Fitting an antibody to a mixed surface on argininosuccinate lyase 2

How do you cover a surface where oily side chains lie next to charged and polar ones? Burying hydrocarbon is usually favorable, but a polar group that loses its water needs a new partner. This site on argininosuccinate lyase 2 (argH2) from Mesorhizobium japonicum poses that problem for an antibody Fv, the paired variable domains of a heavy chain (HC) and a light chain (LC). All structures and binding effects here are predictions, with no measurements behind them.

The target sequence: ATELQRHSIPIPETWLATSIRDVENILAHGTLPVVVKPVSGSGSSGVRLCDSAAAAIAGFNSAKSVLQDQVDLPSPDILIQQYVEGKEYSAEIIAYDGKLHCLGILAKHKGPPPCFVEVGHDFPAPLLEPSLQELASFASGAVSALGLEFGPAHVEFVITESGPVIIEVNPRLAGGMIPVMLSHALGTSILDMVIRLYA

The starting design: VH: QITLKESGPTLVKPTQTLTLTCTVSGFPLGSYGMHWIRQPPGKALEWLGVIYSGMETNYNAAFMSRLTITKDNSKNQVVLTMNNMDPVDTATYYCARKKLLVGYFDYWGQGTLVTVSS VL: DIQMTQSPSSLSASVGDRVTITCKASQDIRNYVAWYQQKPGKAPKLLIYDASRLETGVPDRFSGSGYGTDFTFTISSLQPEDIATYFCQQFYNLPWTFGQGTKLEIK

Modelled complex:
Amino acid sequence: ATELQRHSIPIPETWLATSIRDVENILAHGTLPVVVKPVSGSGSSGVRLCDSAAAAIAGFNSAKSVLQDQVDLPSPDILIQQYVEGKEYSAEIIAYDGKLHCLGILAKHKGPPPCFVEVGHDFPAPLLEPSLQELASFASGAVSALGLEFGPAHVEFVITESGPVIIEVNPRLAGGMIPVMLSHALGTSILDMVIRLYA
Amino acid sequence: QITLKESGPTLVKPTQTLTLTCTVSGFPLGSYGMHWIRQPPGKALEWLGVIYSGMETNYNAAFMSRLTITKDNSKNQVVLTMNNMDPVDTATYYCARKKLLVGYFDYWGQGTLVTVSS
Amino acid sequence: DIQMTQSPSSLSASVGDRVTITCKASQDIRNYVAWYQQKPGKAPKLLIYDASRLETGVPDRFSGSGYGTDFTFTISSLQPEDIATYFCQQFYNLPWTFGQGTKLEIK
Repeated sequence: ATELQRHSIPIPETWLATSIRDVENILAHGTLPVVVKPVSGSGSSGVRLCDSAAAAIAGFNSAKSVLQDQVDLPSPDILIQQYVEGKEYSAEIIAYDGKLHCLGILAKHKGPPPCFVEVGHDFPAPLLEPSLQELASFASGAVSALGLEFGPAHVEFVITESGPVIIEVNPRLAGGMIPVMLSHALGTSILDMVIRLYA
Repeated sequence: QITLKESGPTLVKPTQTLTLTCTVSGFPLGSYGMHWIRQPPGKALEWLGVIYSGMETNYNAAFMSRLTITKDNSKNQVVLTMNNMDPVDTATYYCARKKLLVGYFDYWGQGTLVTVSS
Repeated sequence: DIQMTQSPSSLSASVGDRVTITCKASQDIRNYVAWYQQKPGKAPKLLIYDASRLETGVPDRFSGSGYGTDFTFTISSLQPEDIATYFCQQFYNLPWTFGQGTKLEIK
């Protein structure tokens, strides 16, 4: 997040909360609505849109319950993030020898608020080709700003009325069925491509 | 407040290279593609090209052999370079910002008229 | 390249008149059309996008319609401040292309 801000790449404000008091302090500054989610989790497990302090406290407790099912966490932390309204997309990028290759742009489908359960992905996103090129360039720029020189990156972002906002950049292959979907759509095994990079 | 302003020479001789600078403010240049569009006197607008947020470029094929667009996010500047200017290249040159996911332009610079004559 | 052919090239009308300008695309571009107003010496101003949707702050006397290849721009009751050149733009595919414009004058 901080590295992206140094390169003037928009990101939502994000806080770490370890207690209900932390939640109350964060919300005292009028930052509603927020998304409350566990630090580590898959899909939208424990993720909740909160438009009040009471909802945020409830979301904190719910997200904490999700983390408690993960026995390796010594102190479960909860992310509280400024809600960013807009259409959500992801980009799958391969970095090699100083070059970035965008394999595709996916549109994310989520269940209804407040929980946003991920229900599917479209590849390619249902956009015209010039728009896909523009999104690919935005996602690649974020990866470049973080200095990733080698390996896969999964970028999540939202297009808002005031512009694009990066949600996450993960230096890994996307989870779930995305690598399988891309392999089918591209006619090439994505996992084989990544294995060859590391061989 | 979002602003775009073109600057550079207003008179260029045939065969010379035109360099125009678009200085922007009010938005993070690193997050937007920036476009150059020109309008010959009394004629339709012509899209010249774009430099995307990740520094990739896409040029109109009619101009691509003569055209270079670069961007410096730290200076909030986008630069158009066009080689081998000809009197038919006389036009008002605009920089413009496009809203993502759509292809129409919500912010334009004031434009700068460039005359190419001997 | 997608050609945008606009008619008429110029138009003269009285205050209060209904004015109609058309734009024809050389191929199906669905509703990916924008309309601009350009006053002399000024940059274009977006009025209509997605063929029929009004940009924020634009008076509702301006409207647009069409789908596919044939598009219409209308001023329902012409005002003195509407003296300008009006043109369409397709945003279906690169290169972005524009109609040649319709110069509108008040009688």

Numbering runs sequentially along each chain, without an antibody scheme. Binder residues are labelled HC or LC.

A target helix presents polar Gln133, Glu134 and Ser137 alongside nonpolar Pro130, Leu135 and Phe138, with Ile159 on a nearby strand and Pro164 in a loop. In the starting design, the binder loop CDR-H2 lies along this helix, while CDR-H3 reaches toward target Ile159 and pairs HC Lys98 with target Glu134. CDR-H1 meets the target loops around Pro10 and Pro164, and the light chain covers target Leu128 and Pro130.

Step 1 changes HC methionine 55 to glycine, and computed binding goes up. Both residues only graze target Ser137 from CDR-H2, so direct contact does not explain the gain. Glycine allows unusual backbone angles and may let the loop settle more comfortably. Elsewhere, HC Tyr32 and HC Leu100 reach target Gly163 and the HC Leu101 backbone hydrogen-bonds to target Glu134, while CDR-H1 loses contacts with target Ser8, Pro10 and Phe138. This variant becomes the current lead.

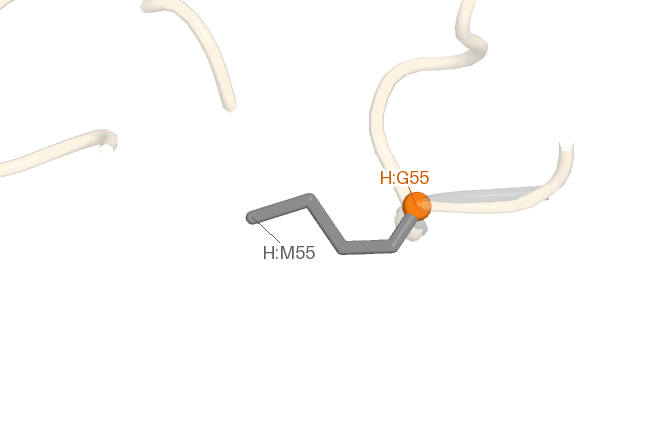
HC methionine 55 to glycine, with no target residue near enough to draw; close-ups show old side chains in gray, new ones in orange and target residues in blue. Only one of the repeated predictions is pictured each time, with dashes for its possible hydrogen bonds; the text follows the consensus of the predictions, so the two can differ.

In step 2, LC asparagine 93 to methionine leaves predicted binding about the same. The asparagine in CDR-L3 just brushes target Pro130, and methionine finds no steady partner, so its extra hydrocarbon probably has nothing to bury against. The current lead stays.

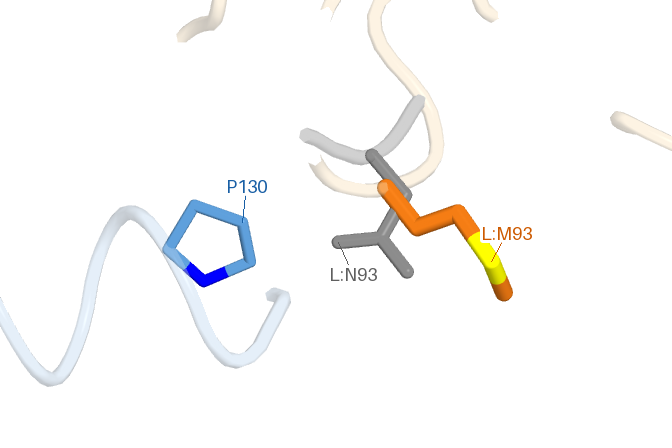
LC asparagine 93 to methionine, beside target Pro130.

Step 3, HC serine 53 to asparagine, is predicted to impair binding severely. The serine in CDR-H2 hydrogen-bonds to the backbone of target Phe138, whereas the variant cannot be placed reliably on the target. A larger amide may not fit where a hydroxyl approaches the helix so closely. Serine is kept.

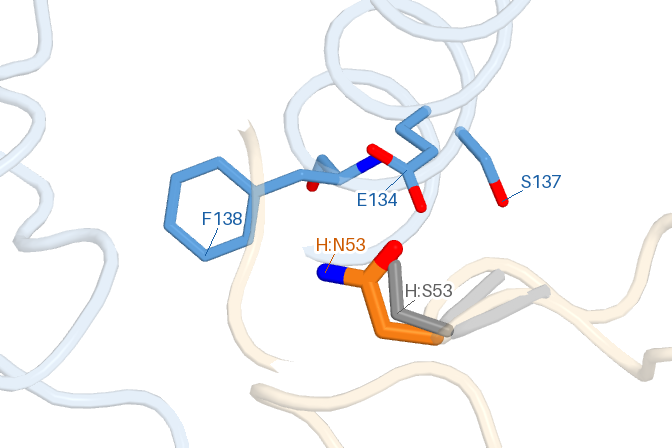
HC serine 53 to asparagine, with target Glu134, Ser137 and Phe138.

Step 4 changes the neighboring HC glycine 54 to serine, and computed binding goes down sharply. The glycine backbone hydrogen-bonds to target Ser137. With serine there is no trustworthy arrangement to inspect, so a disturbed loop shape is only a guess. The edit is dropped.

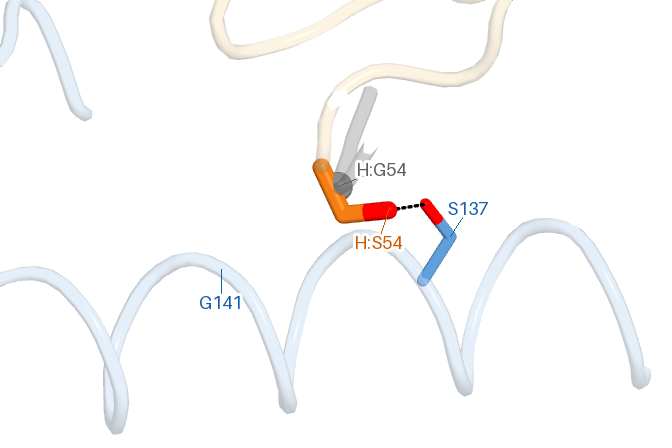
HC glycine 54 to serine, with target Ser137 and Gly141.

With HC leucine 100 to arginine in step 5, computed binding goes far down. The leucine in CDR-H3 rests against target Glu134, Ile159, Gly163 and Pro164, while the arginine variant has no dependable placement. Although the glutamate might seem an inviting partner, the surroundings are largely nonpolar and probably compensate poorly for stripping water from a charge. Leucine stays.

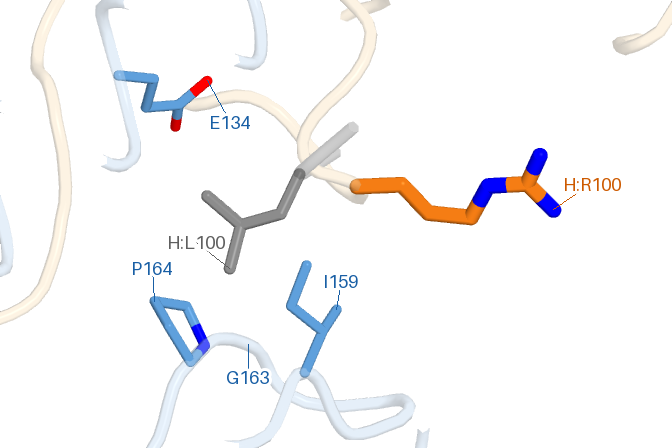
HC leucine 100 to arginine, among target Glu134, Ile159, Gly163 and Pro164.

Step 6 takes HC tyrosine 52 to threonine, which is predicted to impair binding greatly. The tyrosine in CDR-H2 lies over target Glu134 and Ser137 and hydrogen-bonds to target Gln133. How the variant sits is uncertain, but threonine is probably too short to replace the ring, despite having a hydroxyl. It is set aside.

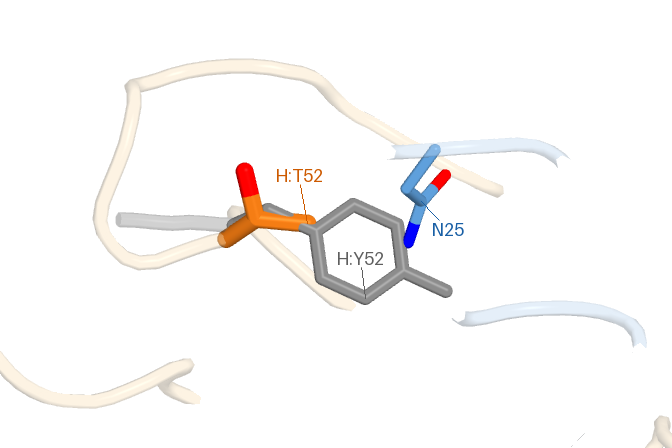
HC tyrosine 52 to threonine, with the old binder laid onto the new pose and target Asn25 drawn.

Step 7 takes HC tyrosine 52 to tryptophan, and computed binding goes up slightly. Tryptophan still covers target Glu134 and Ser137, although the hydrogen bond to Gln133 is gone. Together with the threonine result, this suggests that a broad aromatic face matters more here than a hydroxyl. Tryptophan joins the current lead.

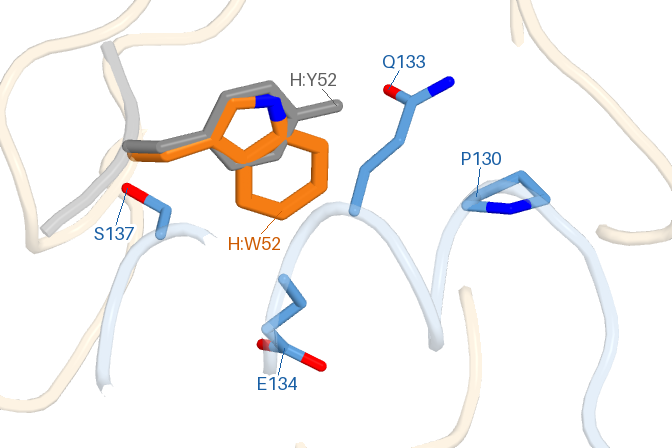
HC tyrosine 52 to tryptophan, with target Pro130, Gln133, Glu134 and Ser137.

Step 8 combines HC serine 31 to methionine, HC tryptophan 52 to tyrosine and HC glycine 54 to tyrosine. Computed binding goes down. In CDR-H1, HC Met31 keeps the serine's contact with target Pro164 and adds Ile9, Pro10 and Phe138. HC Tyr52 regains its bond to target Gln133. HC Tyr54 retains the backbone bond to target Ser137 and spreads over the target's Leu100, Ser140, Gly141 and Ser144, so a side chain can be accommodated there.

However, HC Ser53 trades its bond to target Phe138 for contacts with Ser137, and HC Leu100 leaves target Ile159. These shifts may outweigh the added surface, though no single edit can be blamed. None is kept.

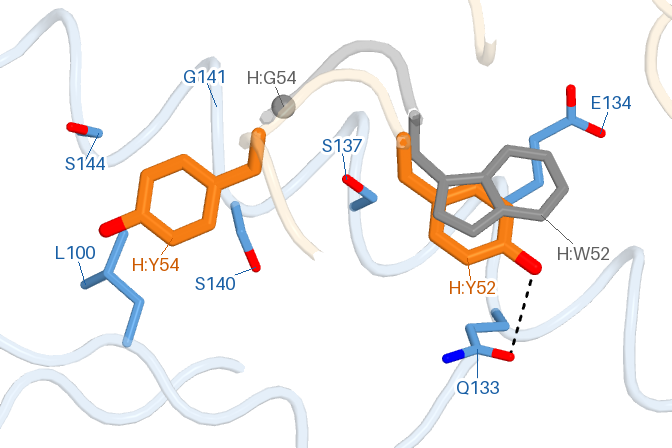
HC tryptophan 52 to tyrosine and HC glycine 54 to tyrosine, with target residues including Gln133, Ser137, Ser140 and Gly141.

Step 9 brings together HC glycine 55 to leucine, HC leucine 100 to histidine, LC tyrosine 92 to leucine and LC asparagine 93 to glutamate. The set is predicted to impair binding. HC His100 gains a hydrogen bond to target Glu134 but loses Ile159, and LC Leu92 only skims target Leu128, which the tyrosine covered. HC Leu55 and LC Glu93 remain marginal to the interface. Reduced nonpolar contact is a plausible cause, as is losing the flexible glycine. The current lead is unchanged.

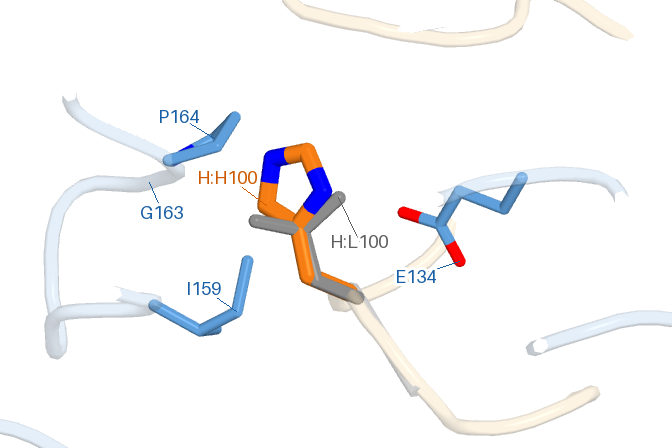
HC leucine 100 to histidine, with target Glu134, Ile159, Gly163 and Pro164.

Step 10 combines HC proline 28 to threonine, HC leucine 100 to tyrosine, LC phenylalanine 91 to tyrosine and LC tryptophan 96 to tyrosine. Computed binding goes up. HC Tyr100 keeps target Glu134, Ile159 and Pro164, gives up Gly163 and reaches Leu135 and Phe138, suggesting that its ring fills this nonpolar patch more fully. HC Thr28 hydrogen-bonds to the backbone of target Ser8, which the proline scarcely reached, and HC Tyr32 gains a bond to the backbone of target Ser162.

In CDR-L3, contacts change little: LC Tyr91 stays at the fringe of target Leu128, and LC Tyr96 still rests on target Pro130. The credit belongs to the group, and all four edits enter the current lead.

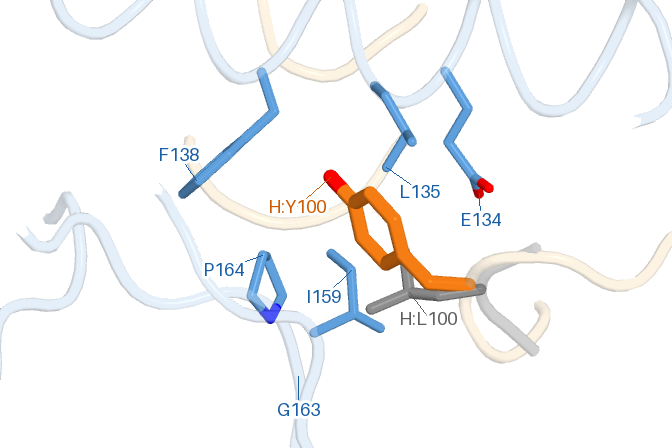
HC leucine 100 to tyrosine, with target Glu134, Leu135, Phe138, Ile159, Gly163 and Pro164.

Step 11, LC leucine 94 to aspartate, makes little difference to computed binding. The leucine leans on target Pro130, while aspartate only skirts Pro130 and Gln133. Meanwhile, HC Trp52 replaces HC Asn58 as a hydrogen-bond partner of target Gln133. This edge of CDR-L3 may be exposed enough to keep a charge hydrated. The current lead retains leucine.

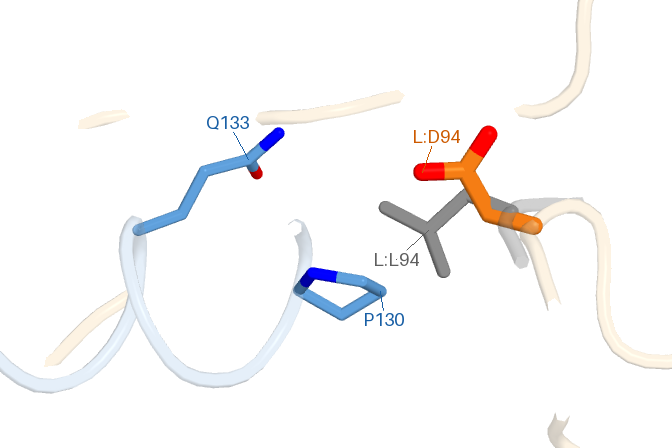
LC leucine 94 to aspartate, near target Pro130 and Gln133.

Step 12 changes HC serine 53 to aspartate, LC tyrosine 91 to phenylalanine and LC tyrosine 96 to tryptophan, and computed binding goes down steeply. The light chain reversions keep their contacts. HC Asp53 preserves the bond to the target Phe138 backbone and adds one to Ser137, but HC Thr28 loses target Ser8 and HC Ser31 loses target Pro164. Burying a carboxylate against the helix may be costly, although the reversions could also contribute. All three edits are discarded.

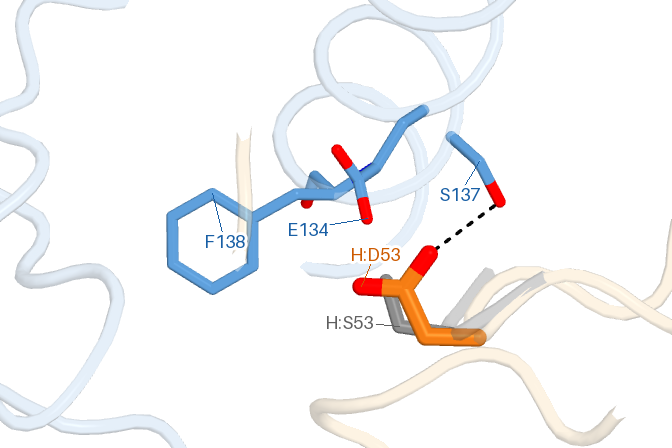
HC serine 53 to aspartate, with target Glu134, Ser137 and Phe138.

In step 13, HC tyrosine 32 to threonine is predicted to impair binding. From CDR-H1, tyrosine lays its ring against target Pro164 and hydrogen-bonds to the backbone of target Ser162. Threonine does neither and merely grazes target Glu134, presumably for lack of reach. Tyrosine is retained.

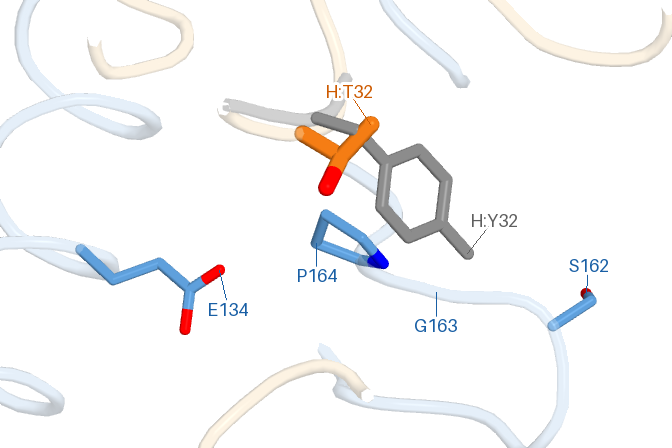
HC tyrosine 32 to threonine, with target Glu134, Ser162, Gly163 and Pro164.

Step 14 changes HC serine 53 to histidine, and computed binding goes down by a wide margin. The ring presses against target Glu134, Ser137 and Phe138, and the residue's backbone bonds to Ser137, but the bond to the Phe138 backbone disappears. HC Ser31 also loses target Pro164, and HC Asn58 its bond to target Gln133. Extra bulk here may displace neighboring contacts, so serine stays.

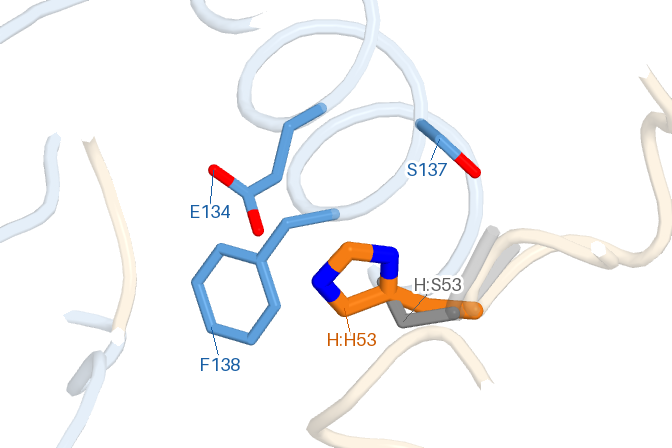
HC serine 53 to histidine, with target Glu134, Ser137 and Phe138.

The best design overall is the one from step 10, carrying HC Thr28, Trp52, Gly55 and Tyr100 with LC Tyr91 and Tyr96. Its predicted binding is far better than that of the start, and its interface is modelled with moderate confidence.

The final design: VH: QITLKESGPTLVKPTQTLTLTCTVSGFTLGSYGMHWIRQPPGKALEWLGVIWSGGETNYNAAFMSRLTITKDNSKNQVVLTMNNMDPVDTATYYCARKKYLVGYFDYWGQGTLVTVSS VL: DIQMTQSPSSLSASVGDRVTITCKASQDIRNYVAWYQQKPGKAPKLLIYDASRLETGVPDRFSGSGYGTDFTFTISSLQPEDIATYFCQQYYNLPYTFGQGTKLEIK

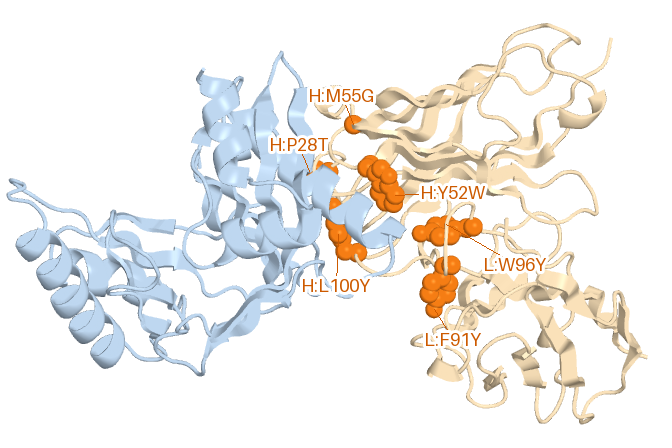
The whole final complex, with the target in pale blue, the binder in pale orange and side chains that differ from the start as orange spheres.

The predictions favor large, uncharged side chains on the nonpolar patch around target Leu135 and Ile159, supplied by HC Tyr100 and HC Leu101. The modelled salt bridge from HC Lys98 serves nearby target Glu134, though neither that lysine nor HC Leu101 is varied. Along the helix, they favor a broad aromatic at HC 52, a small hydrogen-bonding serine at HC 53 and glycines at HC 54 and 55. A tyrosine at HC 32 suits the target loop bearing Ser162 and Pro164, while LC 93 and 94 appear more tolerant.

They disfavor shrinking the rings at HC 32 or 52, putting arginine at HC 100 and enlarging HC 53 or 54. Even where larger residues at those two CDR-H2 positions touch more of the target, computed binding is better with a compact loop that keeps its hydrogen bonds to the helix.